# Shaping a nanobody to the surface of a J domain-containing protein

The surface covered by the nanobody lay mainly along one helix and a neighbouring loop of its target, a J domain-containing protein from Gammaproteobacteria. The loop offered a cluster of leucines, while the helix ran from charged residues at one end, past serines and valines, to aromatic rings at the other. All structures and effects on binding described here came from calculation, with none tested by experiment.

Target sequence: MEKFSWLLMDSDKLEESFQELRILVPKELGLEGLLTIDRKEDLLKVIDSYRKSVEFYSKDKYFISEKRKLAFLLKKHEKGVFDKELGITKKHYIDKVAAKEWKAKLAKEFHPDKNQGDTSLDYDEITSYINKIYNRMVGKA

Starting nanobody: QVQLVESGGGLVQAGGSLRLSCAASGFTGSPIFMAWYRQAPGKEREWVAAILVPLGITKYADSVKGRFTISRDNAKNTVYLQMNSLKPEDTAVYYCYVLTFDHYWGQGTQVTVSA

Co-folded model of the target and the binder:
Amino acid sequence: MEKFSWLLMDSDKLEESFQELRILVPKELGLEGLLTIDRKEDLLKVIDSYRKSVEFYSKDKYFISEKRKLAFLLKKHEKGVFDKELGITKKHYIDKVAAKEWKAKLAKEFHPDKNQGDTSLDYDEITSYINKIYNRMVGKA
Amino acid sequence: QVQLVESGGGLVQAGGSLRLSCAASGFTGSPIFMAWYRQAPGKEREWVAAILVPLGITKYADSVKGRFTISRDNAKNTVYLQMNSLKPEDTAVYYCYVLTFDHYWGQGTQVTVSA
């Protein structure tokens, strides 16, 4: 299971993965051995609380738009975490044309020149994450 | 900027009591986990007491159960540690810890319990 993937799971997926998540969520929060989650309801409460903290951090509701969701996922991307949510498939790691098209799509949305009026996100930083992911796809880093 | 400021430490005789406070500022997000840790000279930092805020559950290390009580003031984002029946082995620097989006640590407050 990809790190922090539970932040984006709906209730059905959370319920299906409960036995894994009751262990992984405390571990990924750095609370292994201290946070014990025994019930599905408790898992949902913990996840909902953390989602609200993420929302506050962004100064706007973090998941109120697809753009802000993508910005968070790009920042937290590590070793394929959130590939599906970012529109990344196995093809992007083996087809350089597909990887370039993915990069171009994200770069158009987050280009600093086209977002100069929005100070709630660091578009230069987001662009650097897009480039880093692209370089991994094509084997440059 | 997020800051955690501990207070209430000091020197106390065995059997005495102290109340530690940790005031959190610079964020208004909901804390998930609030805790006290301690570190005695030459030892690793250890967990003492915690509140799992979304569930309303408190937990304590075995060495302090029945003597220490953790609580919070929701209105002020302040967490407290009431320490009763103090023992010399409770001597340590006590650290406040808060988890919200990220992990935050206080600078610590010294508690010294004399025999």
């Amino acid at each position: 299971m990809e790190k922090f993937s539970w932040l984006l799971m709906d209730s059905d997926k959370l319920e299906e993965s409960f036995q894994e998540l009751r262990i992984l969520v405390p571990k990924e929060l750095g609370l292994e051995g201290l946070l014990t989650i025994d019930r599905k309801e408790d898992l949902l409460k913990v996840i909902d609380s953390y989602r609200k903290s993420v929302e506050f951090y962004s100064k706007d509701k973090y998941f109120i738009s697809e753009k802000r969701k993508l910005a968070f996922l790009l920042k937290k991307h590590e070793k394929g975490v959130f590939d599906k949510e970012l529109g990344i498939t196995k093809k992007h790691y083996i087809d350089k044309v597909a990887a370039k098209e993915w990069k171009a799509k994200l770069a158009k949305e987050f280009h600093p020149d086209k977002n100069q009026g929005d100070t709630s996100l660091d578009y230069d930083e987001i662009t650097s994450y897009i480039n880093k992911i692209y370089n991994r796809m094509v084997g440059k880093a | 900027q997020v800051q955690l400021v501990e207070s209430g430490g000091g020197l106390v005789q065995a059997g005495g009591s102290l109340r530690l406070s940790c005031a959190a500022s610079g964020f208004t997000g909901s804390p998930i986990f609030m805790a006290w840790y301690r570190q005695a000279p030459g030892k690793e930092r250890e967990w003492v007491a915690a509140i799992l805020v979304p569930l309303g559950i408190t937990k304590y290390a075995d060495s302090v159960k029945g003597r220490f009580t953790i609580s919070r003031d929701n209105a002020k984002n302040t967490v407290y540690l009431q320490m009763n029946s103090l023992k010399p082995e409770d001597t340590a620097v006590y650290y406040c810890y808060v988890l919200t989006f990220d992990h935050y640590w206080g600078q610590g407050t010294q508690v010294t319990v004399s025999a």

At the outset, CDR1 stretched from target Leu31 and Leu34 to Phe56. CDR2 covered target Leu35 and the helix from Asp42 to Ser49, and CDR3 reached from target Leu29 to Tyr57 and Phe72. Each design was made from, and compared with, the best so far, called the incumbent.

## 1. T28S and K59Y

The predicted effect of T28S with K59Y was negative. Binder Thr28 had rested against target Phe56, and binder Lys59 had hydrogen-bonded to the backbone of target Leu34. The changes removed a methyl group and a flexible amine, but the variant could not be placed reliably on the target, so its contacts offered no explanation.

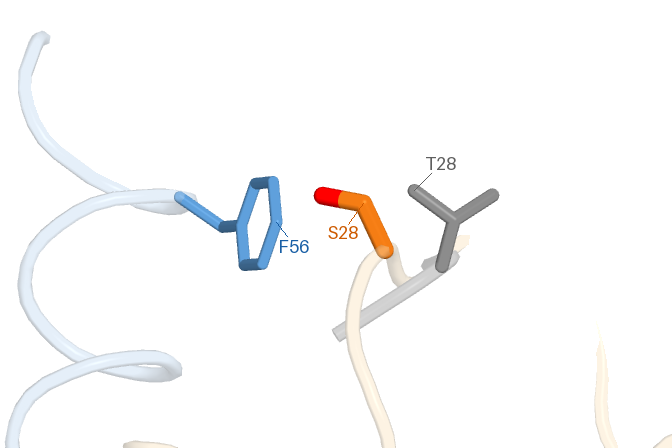
T28S beside target Phe56, with the old side chain in gray, the new one in orange and the target in blue. The close-ups each come from a single predicted structure, whose polar contacts are dashed; the discussion ignores those that don't recur across predictions.

## 2. L52I and F101M

L52I and F101M together were expected to help, and this design became the incumbent. Binder Ile52 met target Leu35 as leucine had. Binder Met101 preserved the backbone hydrogen bond to target Tyr50 and the packing against Val54, Tyr57 and Phe72. The new shapes may have fitted these nonpolar partners better, although the unchanged contacts did not show why.

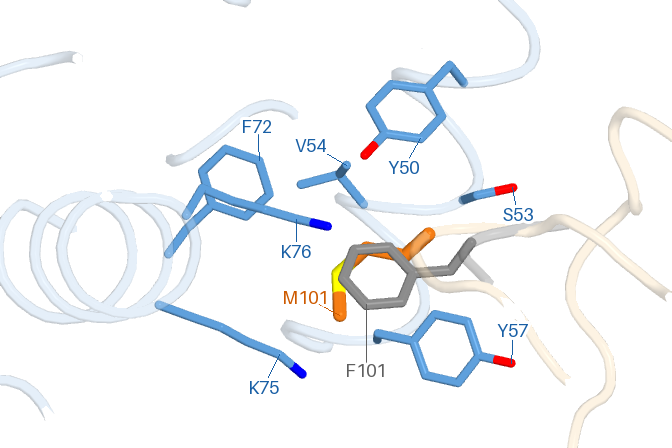
F101M among target Tyr50, Val54, Tyr57 and Phe72.

## 3. T28I and G29F

T28I with G29F had a positive predicted effect, and both were carried forward. Binder Gly29 had only grazed target Phe56, whereas Phe29 lay against Lys52, Phe56 and Tyr57 and hydrogen-bonded to Tyr57 through its backbone. Binder Ile28 gave up target Phe56 for a glancing contact with Tyr57.

Nearby, the backbone of binder Phe27 gained a bond to target Tyr57, while binder Ser30 bonded to the backbone of target Ser49 and met Lys52. The new ring plausibly complemented the aromatic end of the helix, though its contribution was not isolated.

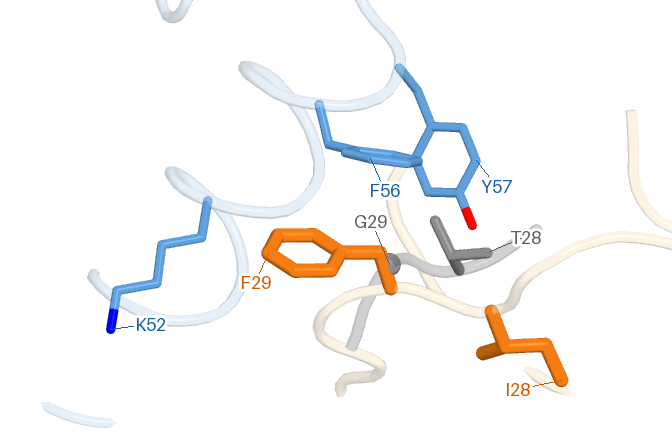
G29F and T28I with target Lys52, Phe56 and Tyr57.

## 4. I32L and T100S

The predicted effect of I32L and T100S was neutral, and the incumbent stayed. Binder Leu32 kept target Tyr50 and exchanged Ser49 for Leu29 and Val46. Binder Ser100, lacking threonine's methyl group, only brushed target Tyr57 where Thr100 had packed, and binder Phe27 lost its bond to that tyrosine. Gains and losses may have cancelled.

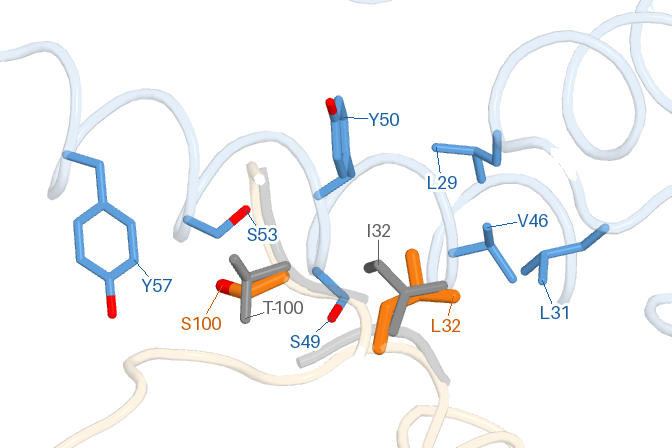
I32L and T100S near target Leu29, Val46, Tyr50 and Tyr57.

## 5. F29S and P54S

F29S and P54S were expected to hurt greatly and were discarded. Binder Ser29 retained target Phe56 but lost Lys52 and Tyr57. Binder Pro54 had covered target Lys45, Val46 and Ser49, of which serine kept only Val46. Small polar groups probably left too little packing at both ends of the helix, and a new salt bridge from binder Asp102 to target Lys75 did not compensate.

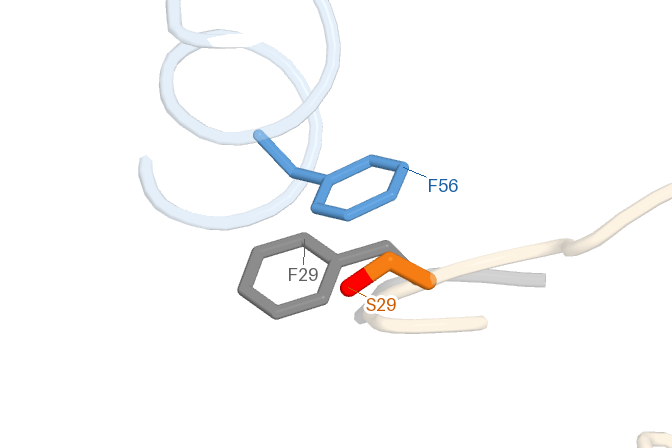
F29S beside target Phe56, with the old binder laid onto the new pose.

## 6. I28W and I52M

For I28W with I52M, the predicted effect was strongly negative. Binder Trp28 skimmed target Tyr57 just as isoleucine had, and binder Met52 still lay against target Leu35. The bulky indole thus added no packing, but these contacts did not explain so large a setback.

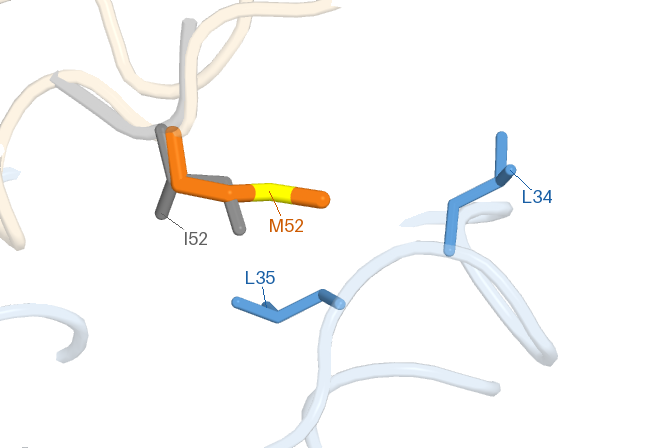
I52M next to target Leu34 and Leu35.

## 7. P31E and P54A

Combining P31E and P54A was expected to hurt badly. Binder Pro31 had lightly touched target Ser49, while Glu31 found no lasting partner. Binder Ala54 held target Val46 but lost Lys45 and Ser49, and binder Phe29 no longer packed against target Tyr57. Since proline restricts the backbone, replacing both may also have loosened the loops.

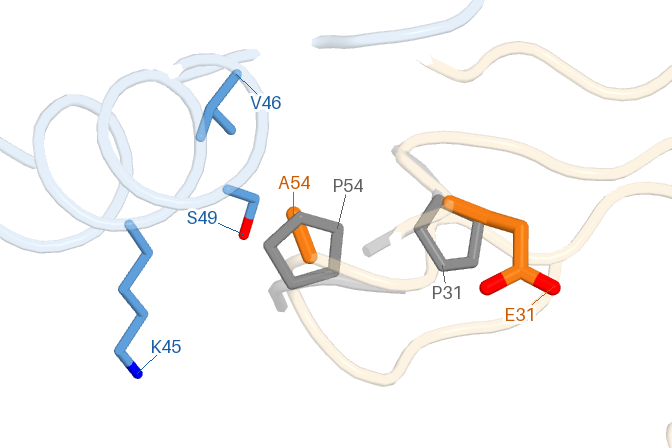
P54A and P31E with target Lys45, Val46 and Ser49.

## 8. P54H and M101S

P54H and M101S had a large negative predicted effect. Binder His54 traded proline's packing along the helix for a hydrogen bond to target Ser49. Binder Ser101 kept a backbone bond to target Ser53 and lay against Ser53 and Val54, but lost the Tyr50 bond and the Tyr57 packing. The new polar contact was apparently a poor return for the lost nonpolar surface.

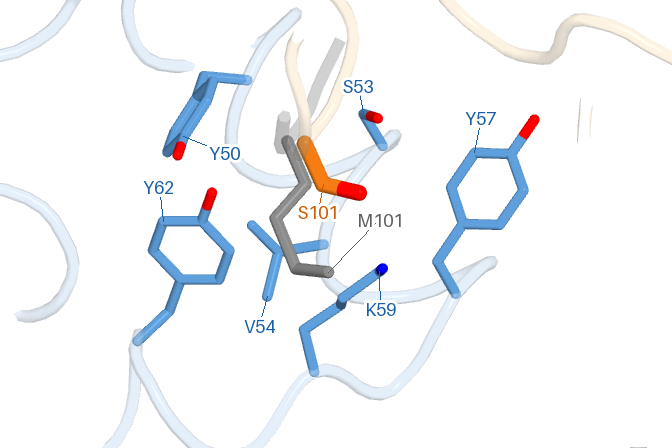
M101S facing target Tyr50, Ser53, Val54 and Tyr57.

## 9. F29Y and L55F

The pair F29Y and L55F was expected to hurt substantially. Binder Tyr29 stayed on target Lys52 and Phe56 but lost its packing and hydrogen bond with Tyr57. Binder Phe55 kept target Asp42 and Val46 while exchanging Lys45 for Leu35. Binder Pro54 also came away from target Ser49, and binder Thr100 from target Tyr57, suggesting that the extra bulk shifted the wider interface.

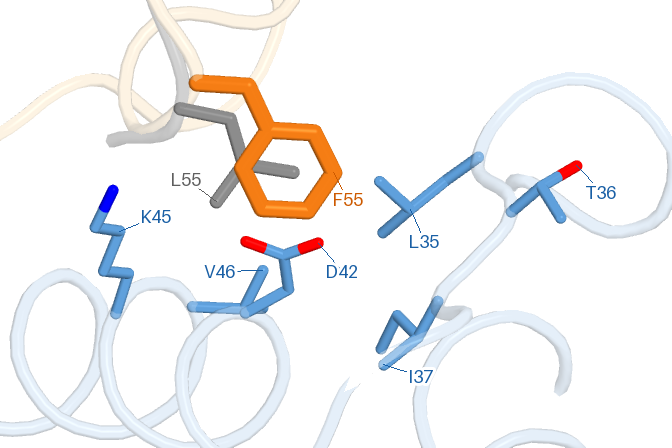
L55F among target Leu35, Asp42, Lys45 and Val46.

## 10. I32L and F33V

The predicted effect of I32L with F33V was positive, making this design the incumbent. Binder Leu32 met target Val46 in place of Ser49 and Tyr50, and binder Val33 kept target Leu31 but released Leu34. Binder Ala50 now reached that leucine, and binder Lys59 gained a hydrogen bond to target Thr36.

Removing the ring may have let the target loop settle against CDR2. Because I32L had also appeared in the neutral design 4, the gain plausibly depended on F33V or on the combination.

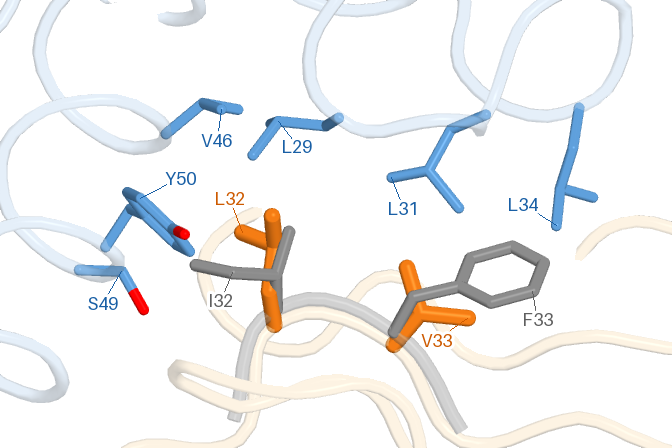
I32L and F33V with target Leu31, Leu34, Val46, Ser49 and Tyr50.

## 11. L32M and L55P

L32M with L55P was expected to hurt severely. Both binder leucines had contacted target Val46, with Leu55 also covering target Asp42 and Lys45. No dependable model of the new complex emerged. Proline directly after binder Pro54 might have distorted CDR2, but this remained conjecture.

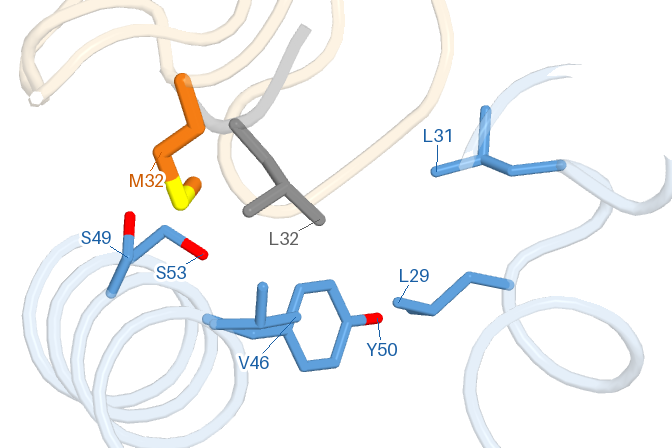
L32M near target Val46, Ser49 and Tyr50, with the variant laid onto the earlier design's pose.

## 12. V33R and Y97E

V33R and Y97E produced a strongly negative predicted effect. Binder Val33 had rested on target Leu31, which binder Tyr97 also grazed. The variant's position on the target was too uncertain to assign contacts. One likely difficulty was that charged groups shed water at a cost that a leucine surface cannot repay.

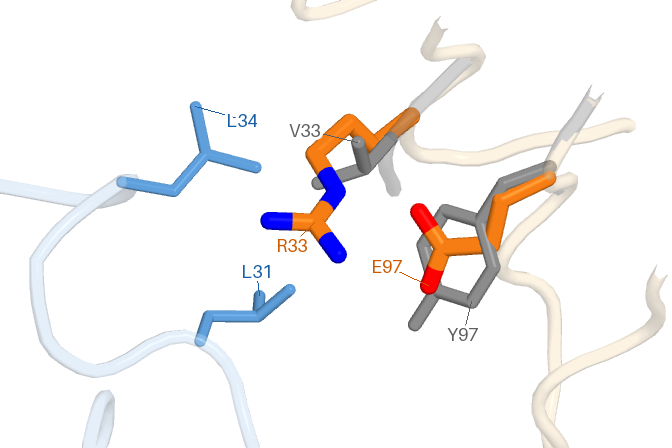
V33R and Y97E by target Leu31 and Leu34, with the variant laid onto the earlier design's pose.

## 13. K59N and M101A

K59N and M101A were expected neither to help nor to hurt, and were not retained. Binder Asn59 kept the bond to the backbone of target Leu34 but lost Thr36, while binder Val33 and Tyr37 gained contact with that leucine. Binder Ala101 lost the backbone bond to target Tyr50 yet still met Ser53, Val54 and Tyr57. A long side chain therefore seemed unnecessary there.

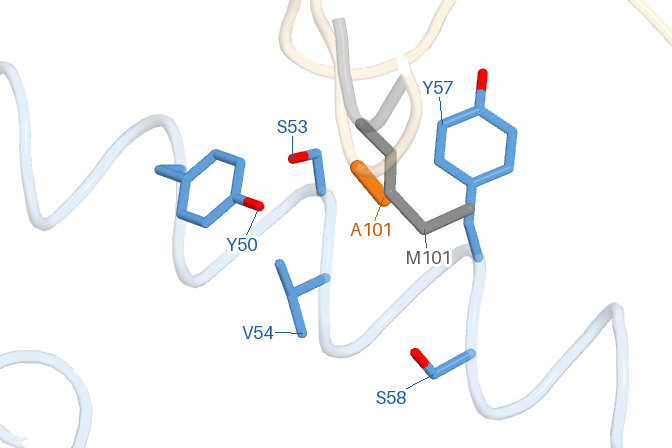
M101A beside target Tyr50, Ser53, Val54 and Tyr57.

## 14. T100S and H103R

With T100S and H103R, the predicted effect was negligible, leaving the incumbent in place. Binder Arg103 hydrogen-bonded to the backbone of target Leu29, which histidine had scarcely reached. Perhaps offsetting this, binder Ser100 made only faint contact with target Tyr57, and binder Phe27 lost its hold on target Phe56 and Tyr57.

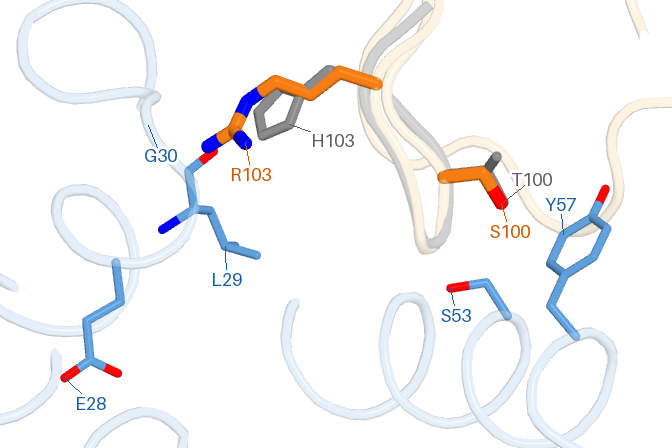
T100S and H103R with target Leu29, Ser53 and Tyr57.

## 15. K59N and T100S

Pairing K59N with T100S had a neutral predicted effect, and neither was adopted. Binder Asn59 again kept target Leu34 and lost Thr36, as binder Val33 and Tyr37 met the leucine. Binder Ser100 loosened its contact with target Tyr57. As in every design containing T100S, binder Phe27 lost its bond to that tyrosine, a loss that appeared tolerable.

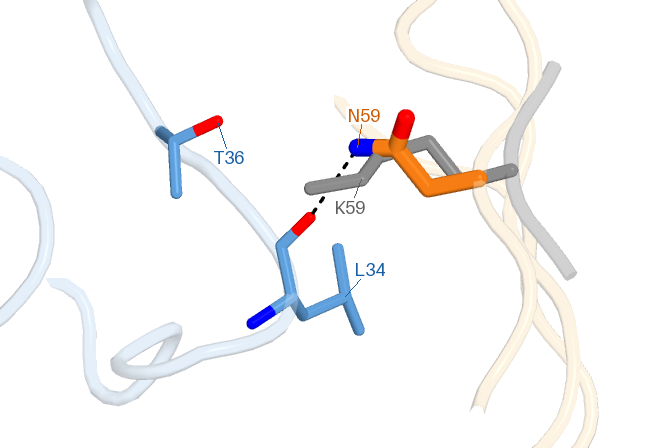
K59N next to target Leu34 and Thr36.

## 16. I28L and Y97F

I28L and Y97F were expected to make little difference, so the incumbent stood. Binder Leu28, like isoleucine, only skirted target Tyr57. Binder Phe97 sat more fully against target Leu31 than tyrosine had, and binder His103 bonded to the backbone of target Leu29. The contacts did not reveal why these additions brought no advantage.

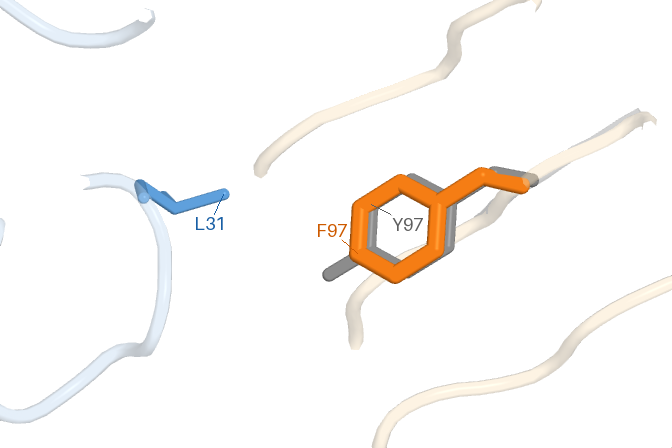
Y97F beside target Leu31.

## 17. I28T and P54A

The predicted effect of I28T with P54A was negative. Binder Thr28 regained target Phe56, but binder Ala54 hardly reached target Lys45, Val46 and Ser49, and binder Phe27 lost target Phe56 and Tyr57. New helix contacts from binder Phe29 and Leu32 did not make up the difference. Every design replacing Pro54 had fared worse, which suggested that its ring mattered, although it was never changed alone.

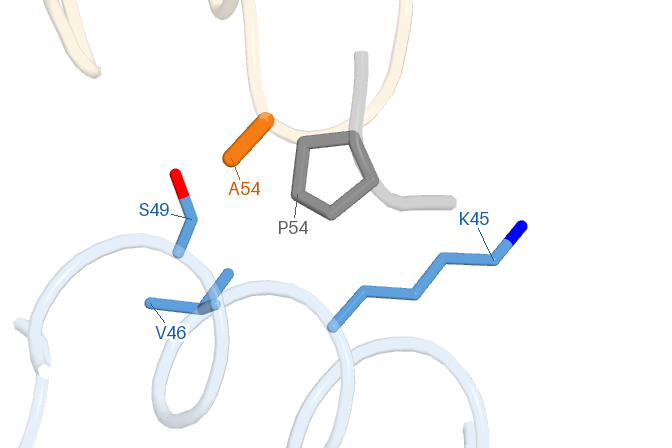
P54A facing target Lys45, Val46 and Ser49.

## The resulting nanobody and the target's preferences

Design 10 was the best overall, carrying T28I, G29F, I32L, F33V, L52I and F101M. Their combined predicted effect relative to the start was strongly positive, and the interface was modelled with confidence.

Final nanobody: QVQLVESGGGLVQAGGSLRLSCAASGFIFSPLVMAWYRQAPGKEREWVAAIIVPLGITKYADSVKGRFTISRDNAKNTVYLQMNSLKPEDTAVYYCYVLTMDHYWGQGTQVTVSA

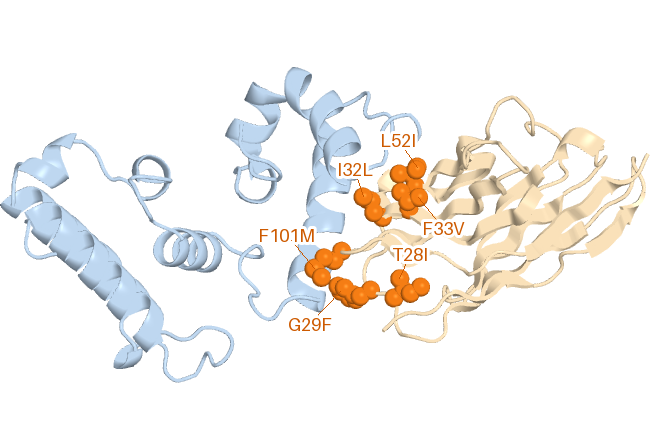
The whole final complex, with the target in pale blue, the binder in pale orange and side chains that differ from the start as orange spheres.

The predictions favored close nonpolar packing at both ends of the target helix, though paired changes left each positional preference an inference. Binder Phe29 covered target Lys52, Phe56 and Tyr57, while binder Pro54 and Leu55 covered the region around target Lys45 and Val46. Between them, binder Ser30 hydrogen-bonded to target Ser49, and binder Leu32 met target Val46. Binder position 101 supplied backbone hydrogen bonding and contact with target Val54 and Tyr57, for which methionine or alanine appeared adequate.

Against the target's leucine loop, the predictions favored modest aliphatic side chains at binder Val33, Ala50, Ile52 and Leu99, alongside framework Trp47 and a hydrogen-bond donor, lysine or asparagine, at position 59. They weighed against placing charges opposite target Leu31, replacing binder Pro54, putting serine or tyrosine at binder position 29, or putting phenylalanine or proline at 55. Overall, they favored nonpolar side chains sized to their patch of the surface over added bulk.